# Reshaping a minibinder against a DUF6762 family protein

An arginine stood out on one strand of the target, a DUF6762 family protein from *Clostridium tyrobutyricum*. With its long aliphatic stem and charged tip, it offered a 93-residue minibinder both nonpolar and polar surface. Every structure and effect described here was computed, and none was confirmed by experiment.

Target sequence: MDFSTLVLIEKDRDTGLIKNRLGSYNAVDGAQYIRKMYYDGNCVNVYFNTNKDVEDWQYYAIFDMFEKYKFNENNFEIEEVEDEYNPTWIVKFDYNNDHNLMENRLNTLCNLINTCINKVFNDIEDKRQEYED

Starting binder: SRIAILKRLAAAIKEEVGVEARIEGQSPENEEEFEFDEENVAPLFIQPEGSDEVFALKLNADDSFDYFLDGVLQATDLTLDEAVEKVKEAVNR

Modelled complex:
Amino acid sequence: MDFSTLVLIEKDRDTGLIKNRLGSYNAVDGAQYIRKMYYDGNCVNVYFNTNKDVEDWQYYAIFDMFEKYKFNENNFEIEEVEDEYNPTWIVKFDYNNDHNLMENRLNTLCNLINTCINKVFNDIEDKRQEYED
Amino acid sequence: SRIAILKRLAAAIKEEVGVEARIEGQSPENEEEFEFDEENVAPLFIQPEGSDEVFALKLNADDSFDYFLDGVLQATDLTLDEAVEKVKEAVNR
Repeated sequence: MDFSTLVLIEKDRDTGLIKNRLGSYNAVDGAQYIRKMYYDGNCVNVYFNTNKDVEDWQYYAIFDMFEKYKFNENNFEIEEVEDEYNPTWIVKFDYNNDHNLMENRLNTLCNLINTCINKVFNDIEDKRQEYED
Repeated sequence: SRIAILKRLAAAIKEEVGVEARIEGQSPENEEEFEFDEENVAPLFIQPEGSDEVFALKLNADDSFDYFLDGVLQATDLTLDEAVEKVKEAVNR
């Protein structure tokens, strides 16, 4: 499936119910890793994962070696999401009601996701023995 | 008309799935001039009662539909019947 469009919907923080449709944005490479996106009234929330199943040893290695600091350098808050089948992260950042600025922000995020996911799979290639039970 | 297509989809979803679909961006005063901005178009959305999941349908220029779950594109170029089936599958899983 070609994941080239993202729709931003506002949800009420307390009820989880839809409040508004805020926009639709064209997405670049990296969007294929995104699993969920919504605005909660305070920030935009984006969940992404590895977009493929990984072995148990890879799960641990990926979380250890994923370069989260690159997200912080671009003013994205990022945290690991526990208890998901595949390695998953949540990113938070400010909403911008200027369509082009918001789309540029999302494209910056997609590029970071794409780069960091590809890099972490390369970085772990020779780490099996360190993480294998 | 394009709004008529969206209304047919919403009615089919109500009849076959039993959930309400809302058409975003529609005004009764603007029904004849209802236009889709491809950058901003997911004009039909559904959130079943008791669910935090949001389904959305975008009507394409060729009258096909694209289907979104929680803001993320899941399927493209669906017929009306296929779009109804996507919603049915999602609601009944």

That arginine, the target's Arg21, lay near a hydrophobic patch formed by its Val7, Ile9 and Ile18. Each candidate carried two substitutions in the binder and was compared with the working design, the best found up to that point.

## Gln47 to Asp and Phe68 to Leu

The binder's Gln47 hydrogen-bonded to the target backbone at Gly16 and Ile18, while Phe68 lay against the target's Thr5 and Val7. Predicted binding was sharply reduced. No reliable complex emerged, so the new contacts were unknown. Aspartate lacks glutamine's reach and donor group, and leucine covers less surface than phenylalanine; either could have mattered.

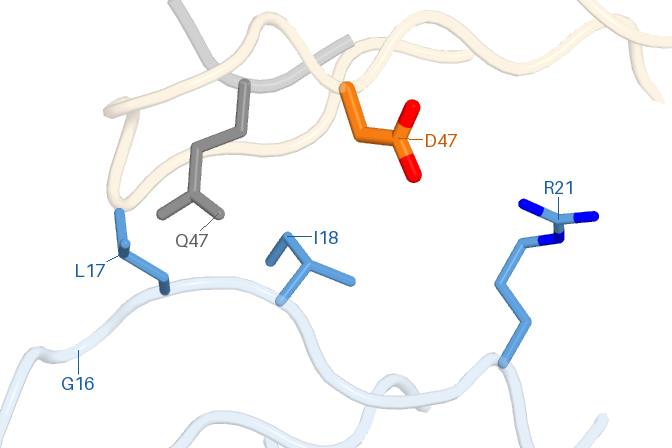
Gln47 to Asp near the target's Gly16, Leu17 and Ile18, with the old side chain gray, the new one orange and target residues blue. Each close-up shows one of several predicted models, with close polar atoms joined by dashes; only those that persist from model to model count as bonds in the text.

## Ile3 to Val and Asn40 to Lys

Helical Ile3 had no consistent target contact, and the loop residue Asn40 only grazed the target's Arg21 and Ser24. The candidate ranked about level, and the starting design stayed. Lys40 hydrogen-bonded to the target's Ser24 through its main chain, to no evident benefit.

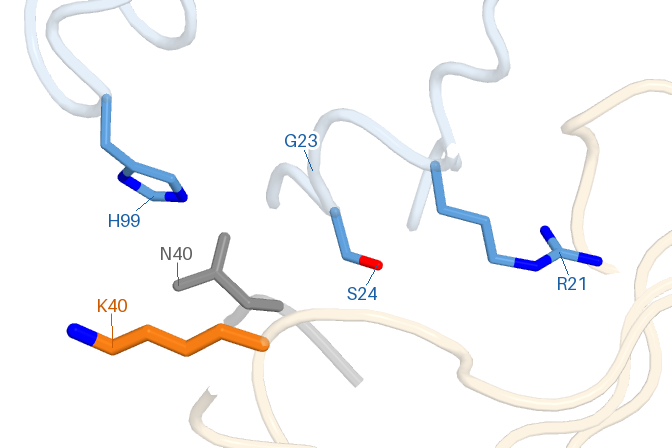
Asn40 to Lys beside the target's Arg21, Gly23, Ser24 and His99.

## Leu69 to Trp and Asp70 to Tyr

Leu69 brushed the target's Arg35. Asp70, in the following loop, formed a salt bridge with the target's Lys11, rested on its Lys36 and paired backbones with its Met37. This candidate ranked lower and had no dependable binding arrangement. Two bulky rings may have been hard to fit where the backbones met.

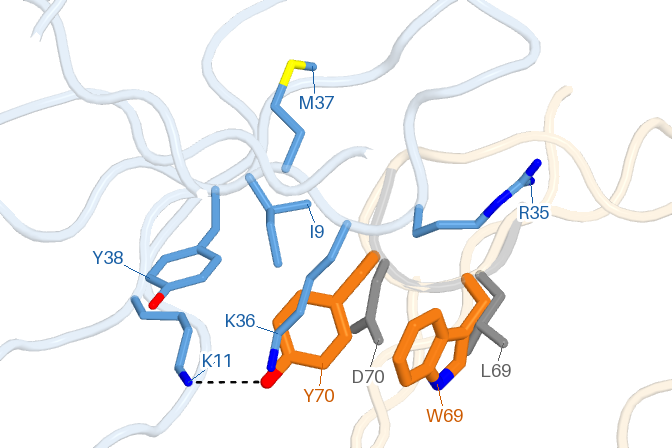
Leu69 to Trp and Asp70 to Tyr near the target's Lys11, Arg35, Lys36 and Met37.

## Phe68 to Gln and Val72 to Ser

Phe68 covered the target's Thr5 and Val7, and Val72, on the next binder strand, met its Phe3, Ile34 and Arg35. Predicted binding fell steeply, leaving the placement of the binder uncertain. Both substitutions put polar groups against largely nonpolar surface, a plausible cause.

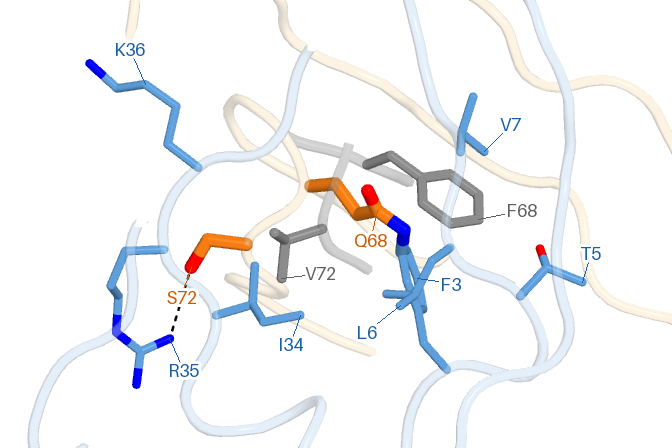
Phe68 to Gln and Val72 to Ser with the target's Phe3, Thr5, Val7, Ile34 and Arg35.

## Glu39 to Asp and Pro43 to Phe

Glu39, in a loop, paired backbones with the target's Ser24 and touched its His99. Pro43, on the first strand, made no lasting contact. The candidate ranked far higher and became the working design.

Phe43 packed against the target's Val7 and Arg21, while Asp39 had no regular partner. The binder's Glu24 gained a salt bridge to that arginine, although Ala42 left the target's Val7 and Asp70 lost its bridge to the target's Lys11. A ring spanning valine and arginine was the likeliest source of the gain, but the substitutions were not tested separately.

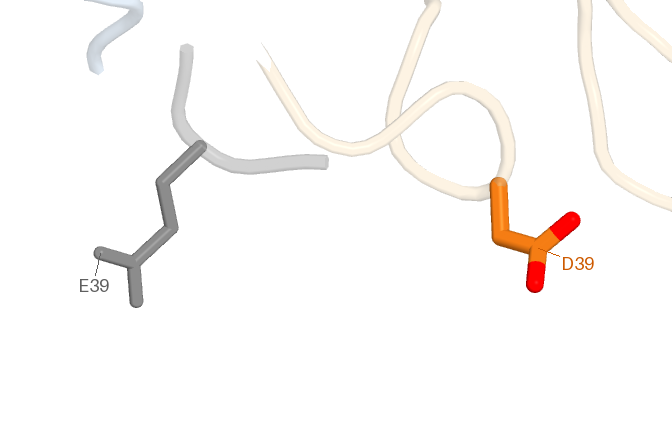
Glu39 to Asp, with the old binder superimposed on the new pose and no target residue near enough to draw.

## Phe43 to Ile and Phe45 to Tyr

Phe43 spanned the target's Val7 and Arg21, and its strand neighbour Phe45 now lay on the target's Ile9, Ile18 and Arg21. The pair ranked much lower. Ile43 made no persistent contact, and Tyr45 kept the isoleucines but lost the arginine. The binder's Val41 moved against that arginine and the Asp70 salt bridge returned, but these apparently could not replace the aromatic packing.

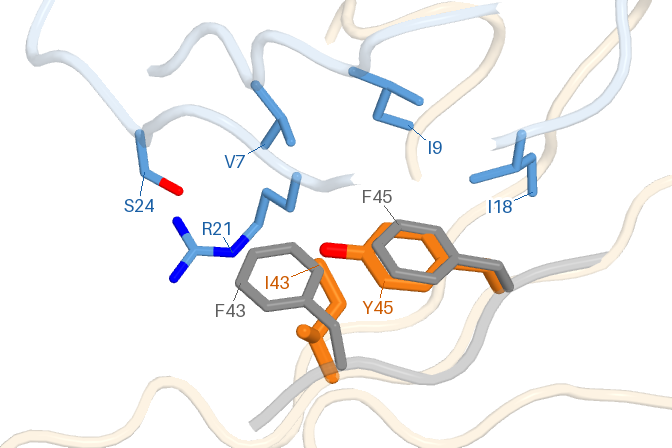
Phe43 to Ile and Phe45 to Tyr among the target's Val7, Ile9, Ile18 and Arg21.

## Phe55 to Tyr and Ala56 to Leu

Neither of these second-strand residues consistently touched the target. Predicted binding improved, and both substitutions were carried into the working design.

Tyr55 remained out of contact, whereas Leu56 reached the target's Val7 and Ile9, probably filling space that alanine had left empty. The binder's Phe45 exchanged the target's Ile9 for Asn20, and its Arg22 gained a hydrogen bond to the target backbone at Lys19. A contribution from Tyr55 could not be excluded.

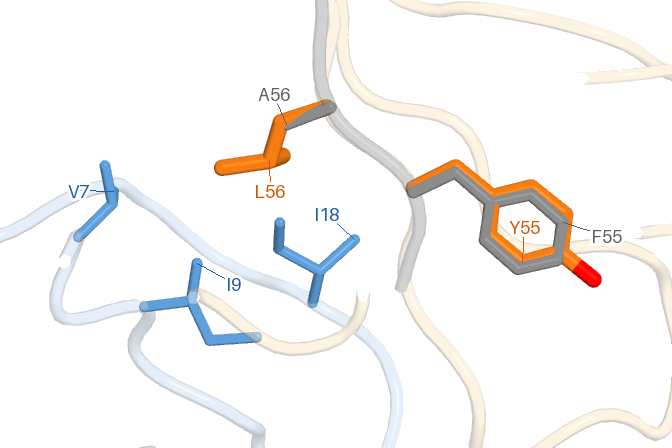
Phe55 to Tyr and Ala56 to Leu near the target's Val7, Ile9 and Ile18.

## Glu20 to Asp and Glu33 to Lys

Both glutamates sat in binder loops without regular target partners. Predicted binding was essentially unchanged, and neither substitution was kept. The replacements also stayed clear of the target, which probably explained why even a charge reversal passed unnoticed.

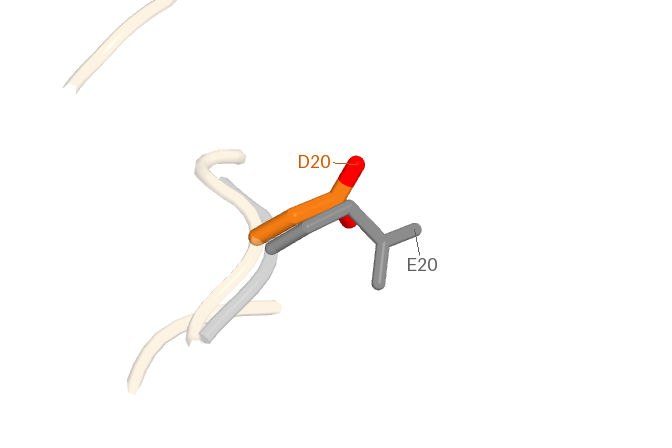
Glu20 to Asp, with no target residue close enough to show.

## Ile3 to Val and Glu33 to Lys

Ile3 and Glu33 both lay outside the interface. Their replacement left the ranking about where it was and the working design as it stood. Val3 and Lys33 found no partners, matching their lack of evident effect in earlier pairings.

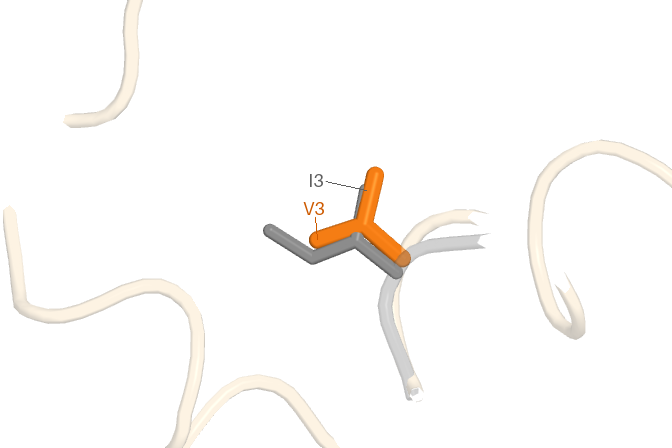
Ile3 to Val, with no target residue within drawing range.

## Glu24 to Phe and Val54 to Met

Glu24 held the salt bridge to the target's Arg21, and Val54 sat on its Ile9 and Ile18. The candidate ranked lower. Phe24 packed on all these target residues and Met54 extended to the target's Lys11, but the salt bridge was gone. The binder's Phe45 also lost the target's Asn20 and Arg21, and Arg22 lost its bond to the target's Lys19. The added bulk seemed to displace useful contacts.

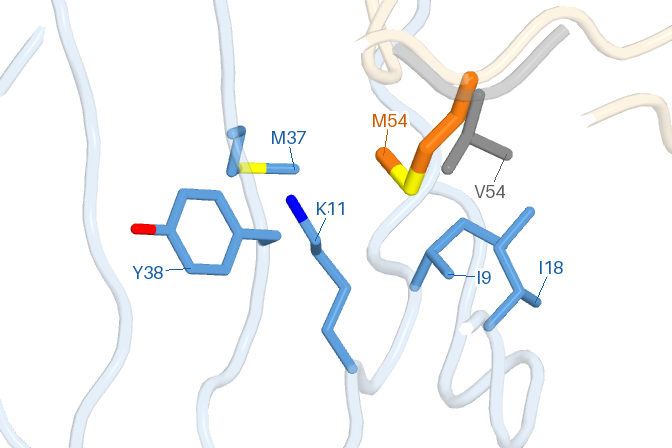
Val54 to Met beside the target's Ile9, Lys11 and Ile18.

## Glu24 to Tyr and Val54 to Leu

Again the residues replaced were the partner of the target's Arg21 and the valine on its Ile9 and Ile18. Predicted binding was greatly reduced. Leu54 kept the valine's contacts, and Tyr24 lay on the target's Asn20 and Arg21, hydrogen-bonding to the latter's backbone. The same Phe45 and Arg22 contacts disappeared, suggesting that a ring at binder position 24 competed with its neighbours.

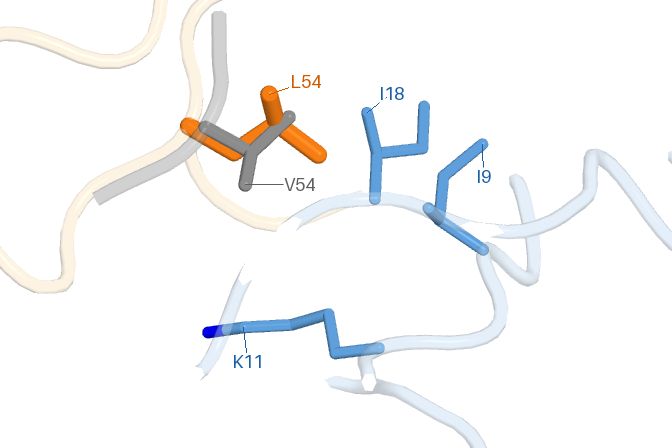
Val54 to Leu with the target's Ile9, Lys11 and Ile18.

## Glu24 to Asp and Gly71 to Thr

Glu24 paired with the target's Arg21, and the loop residue Gly71 made a backbone hydrogen bond with its Val7. This candidate ranked far lower. Asp24 preserved the salt bridge. Thr71 kept the backbone bond and added contacts with the target's Val7, Ile9 and Met37, but the binder's Asp70 lost its backbone pairing with Met37. A branched side chain may have distorted a turn suited to glycine, though the shorter acid could also have contributed.

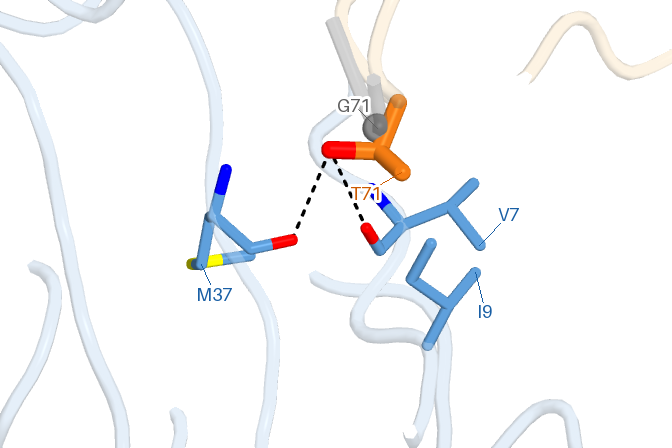
Gly71 to Thr against the target's Val7, Ile9 and Met37.

## Phe45 to Leu and Leu56 to Gln

Phe45 lay across the target's Ile18, Asn20 and Arg21, and Leu56 covered its Val7 and Ile9. A large drop in predicted binding followed. Leu45 no longer reached the arginine, and Gln56 retained only the target's Ile9. A smaller side chain and a polar one probably left the site less well covered.

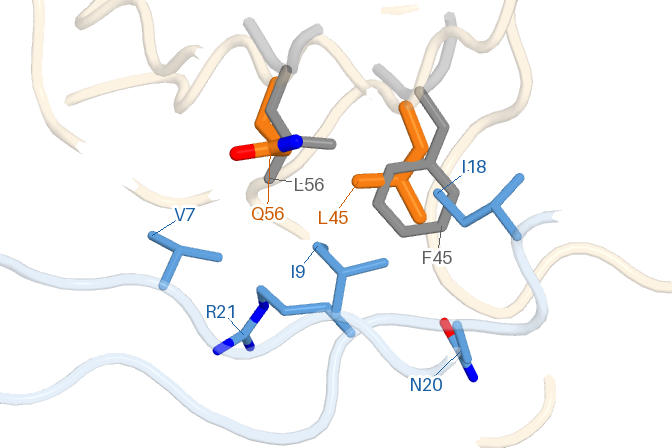
Phe45 to Leu and Leu56 to Gln with the target's Val7, Ile9, Ile18, Asn20 and Arg21.

## Asp70 to Glu and Val72 to Lys

Asp70 touched the target's Lys36 and paired backbones with its Met37, while Val72 rested on its Ile34 and Arg35. The result ranked lower. Glu70 kept those contacts and bridged to the target's Lys11, but the binder's Asp52 lost a salt bridge to the target's Lys36. Lys72 bonded to the target backbone at Ala31 and Ile34 while bringing positive charge close to Arg35. Lost nonpolar packing and repulsion plausibly outweighed the new bonds.

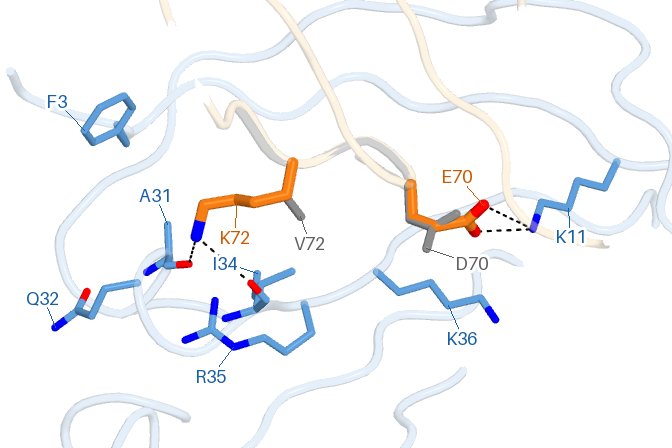
Asp70 to Glu and Val72 to Lys near the target's Lys11, Ala31, Ile34, Arg35 and Lys36.

## Leu56 to Gln and Leu69 to Tyr

Leu56 sat on the target's Val7 and Ile9; Leu69 only skimmed its Arg35. Predicted binding was markedly reduced. Tyr69 remained peripheral, and Gln56 hardly reached the target's Ile9. The binder's Asp70 regained its salt bridge as Asp52 lost its own. Both glutamine-bearing candidates had now fared badly, pointing to a preference for nonpolar packing at position 56.

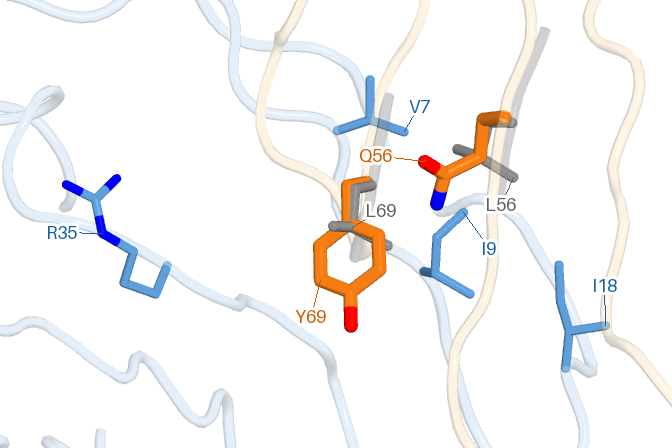
Leu56 to Gln and Leu69 to Tyr beside the target's Val7, Ile9, Ile18 and Arg35.

## Gln47 to Leu and Leu73 to Ser

Gln47 bonded to the target backbone at Gly16 and Ile18, and Leu73, on the fourth strand, leaned on the target's Ser4. The candidate ranked below the working design. Leu47 just grazed the target's Ile18 and Ser73 its Thr5, while the binder's Arg22, Phe45 and Asp52 also shed contacts. Leucine cannot supply the amide's hydrogen bonds, a likely part of the cost.

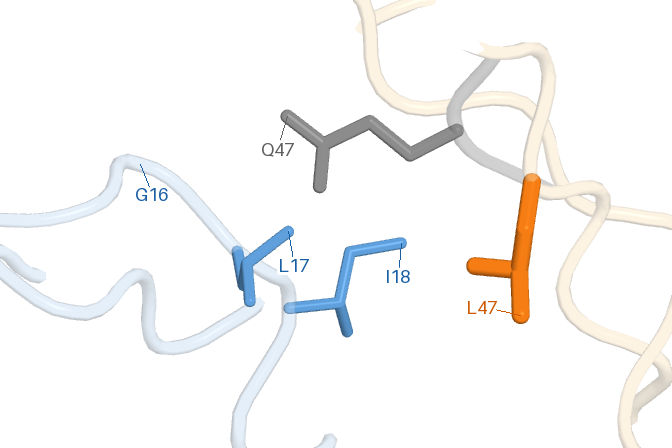
Gln47 to Leu near the target's Gly16, Leu17 and Ile18.

## Phe43 to Glu and Val72 to Asp

Phe43 packed on the target's Val7 and Arg21, and Val72 on its Ile34 and Arg35. The ranking fell a long way, and no trustworthy complex was predicted. Although each position faced an arginine, acids were presumably poor replacements where a valine or isoleucine also needed covering.

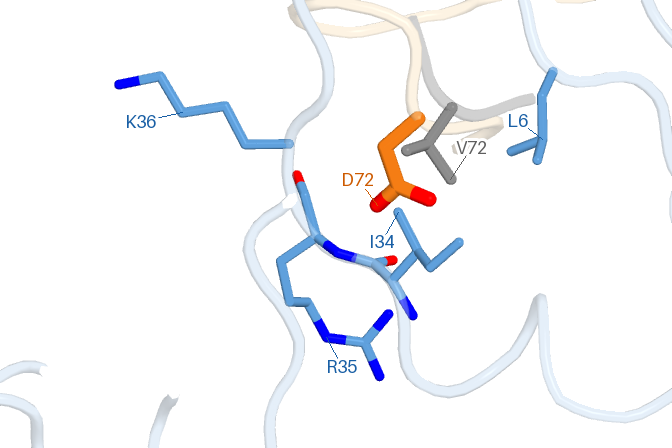
Val72 to Asp with the target's Leu6, Ile34, Arg35 and Lys36.

## Glu24 to Tyr and Leu56 to Ile

Glu24 bridged to the target's Arg21, and Leu56 spanned its Val7 and Ile9. Predicted binding was reduced. Tyr24 again replaced the salt bridge with packing on the target's Asn20 and Arg21, and the binder's Arg22 lost its bond to the target's Lys19. Ile56 kept only the target's Val7, with the binder's Phe45 moving onto Ile9. Side-chain shape may therefore have mattered at position 56, alongside hydrophobicity.

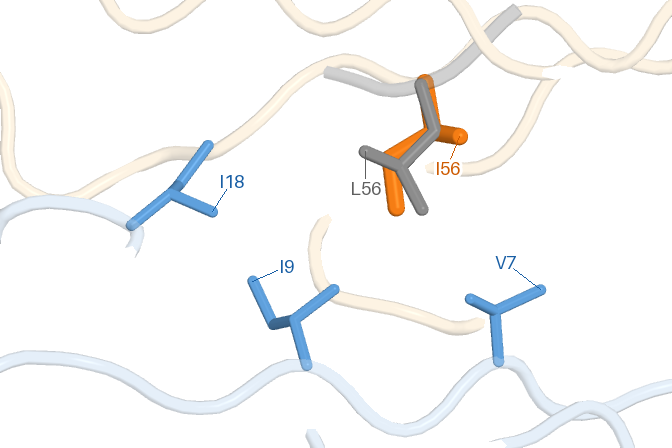
Leu56 to Ile among the target's Val7, Ile9 and Ile18.

## Arg22 to Lys and Leu73 to Tyr

Arg22 reached from a loop to hydrogen-bond with the target backbone at Ile18 and Lys19, and Leu73 touched the target's Ser4. This pair ranked lower. Lys22 held no stable contact, and Tyr73 only brushed the target's Ser4 and Thr5. Lysine preserved the charge but probably could not reproduce the guanidinium group's spread of donors.

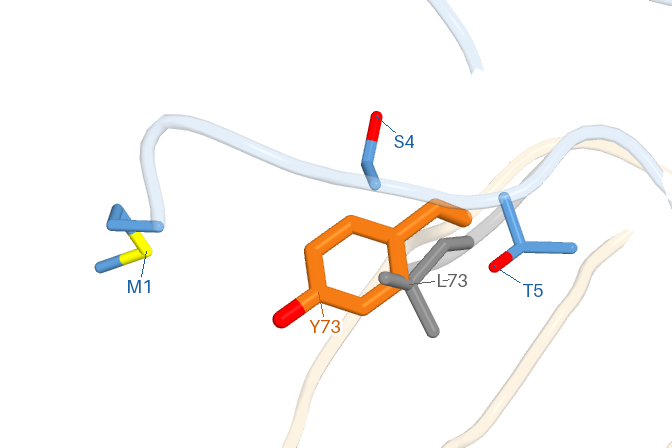
Leu73 to Tyr near the target's Met1, Ser4 and Thr5.

## What this target wants from a binder

The best design overall carried Glu39 to Asp, Pro43 to Phe, Phe55 to Tyr and Ala56 to Leu. It ranked far higher than the start, with a confidently predicted interface.

Final binder: SRIAILKRLAAAIKEEVGVEARIEGQSPENEEEFEFDEDNVAFLFIQPEGSDEVYLLKLNADDSFDYFLDGVLQATDLTLDEAVEKVKEAVNR

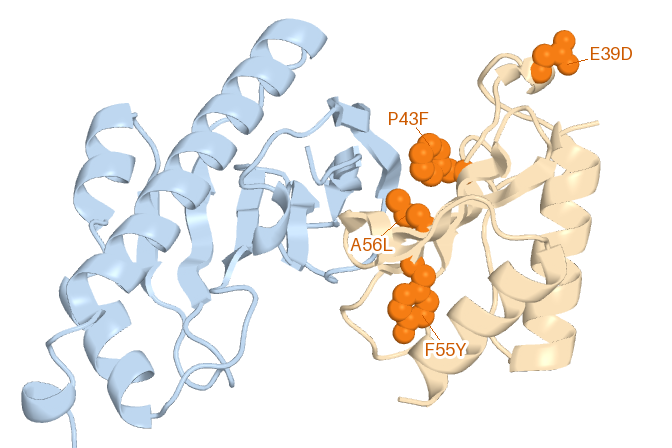
The final complex, with the target pale blue, the binder pale orange and side chains that differ from the start as orange spheres.

Because substitutions came in pairs, individual preferences remained inferences. The predictions favored nonpolar cover over the target's Val7, Ile9 and Ile18 and against its Arg21, supplied by the binder's Phe43, Phe45, Val54 and Leu56. The binder's Phe68 and Val72 extended that cover to the target's Thr5, Ile34 and Arg35, with Leu73 at the edge.

Around this core, they favored binder Glu24 pairing with the target's Arg21, Arg22 and Gln47 bonding to the target backbone from Gly16 to Lys19, and Asp70 and Gly71 pairing backbones with the target's Met37 and Val7. They disfavored polar or charged replacements in the nonpolar core, rings at binder position 24, extra bulk in the turn at 70 and 71, and trading core packing for a salt bridge to the target's Lys11.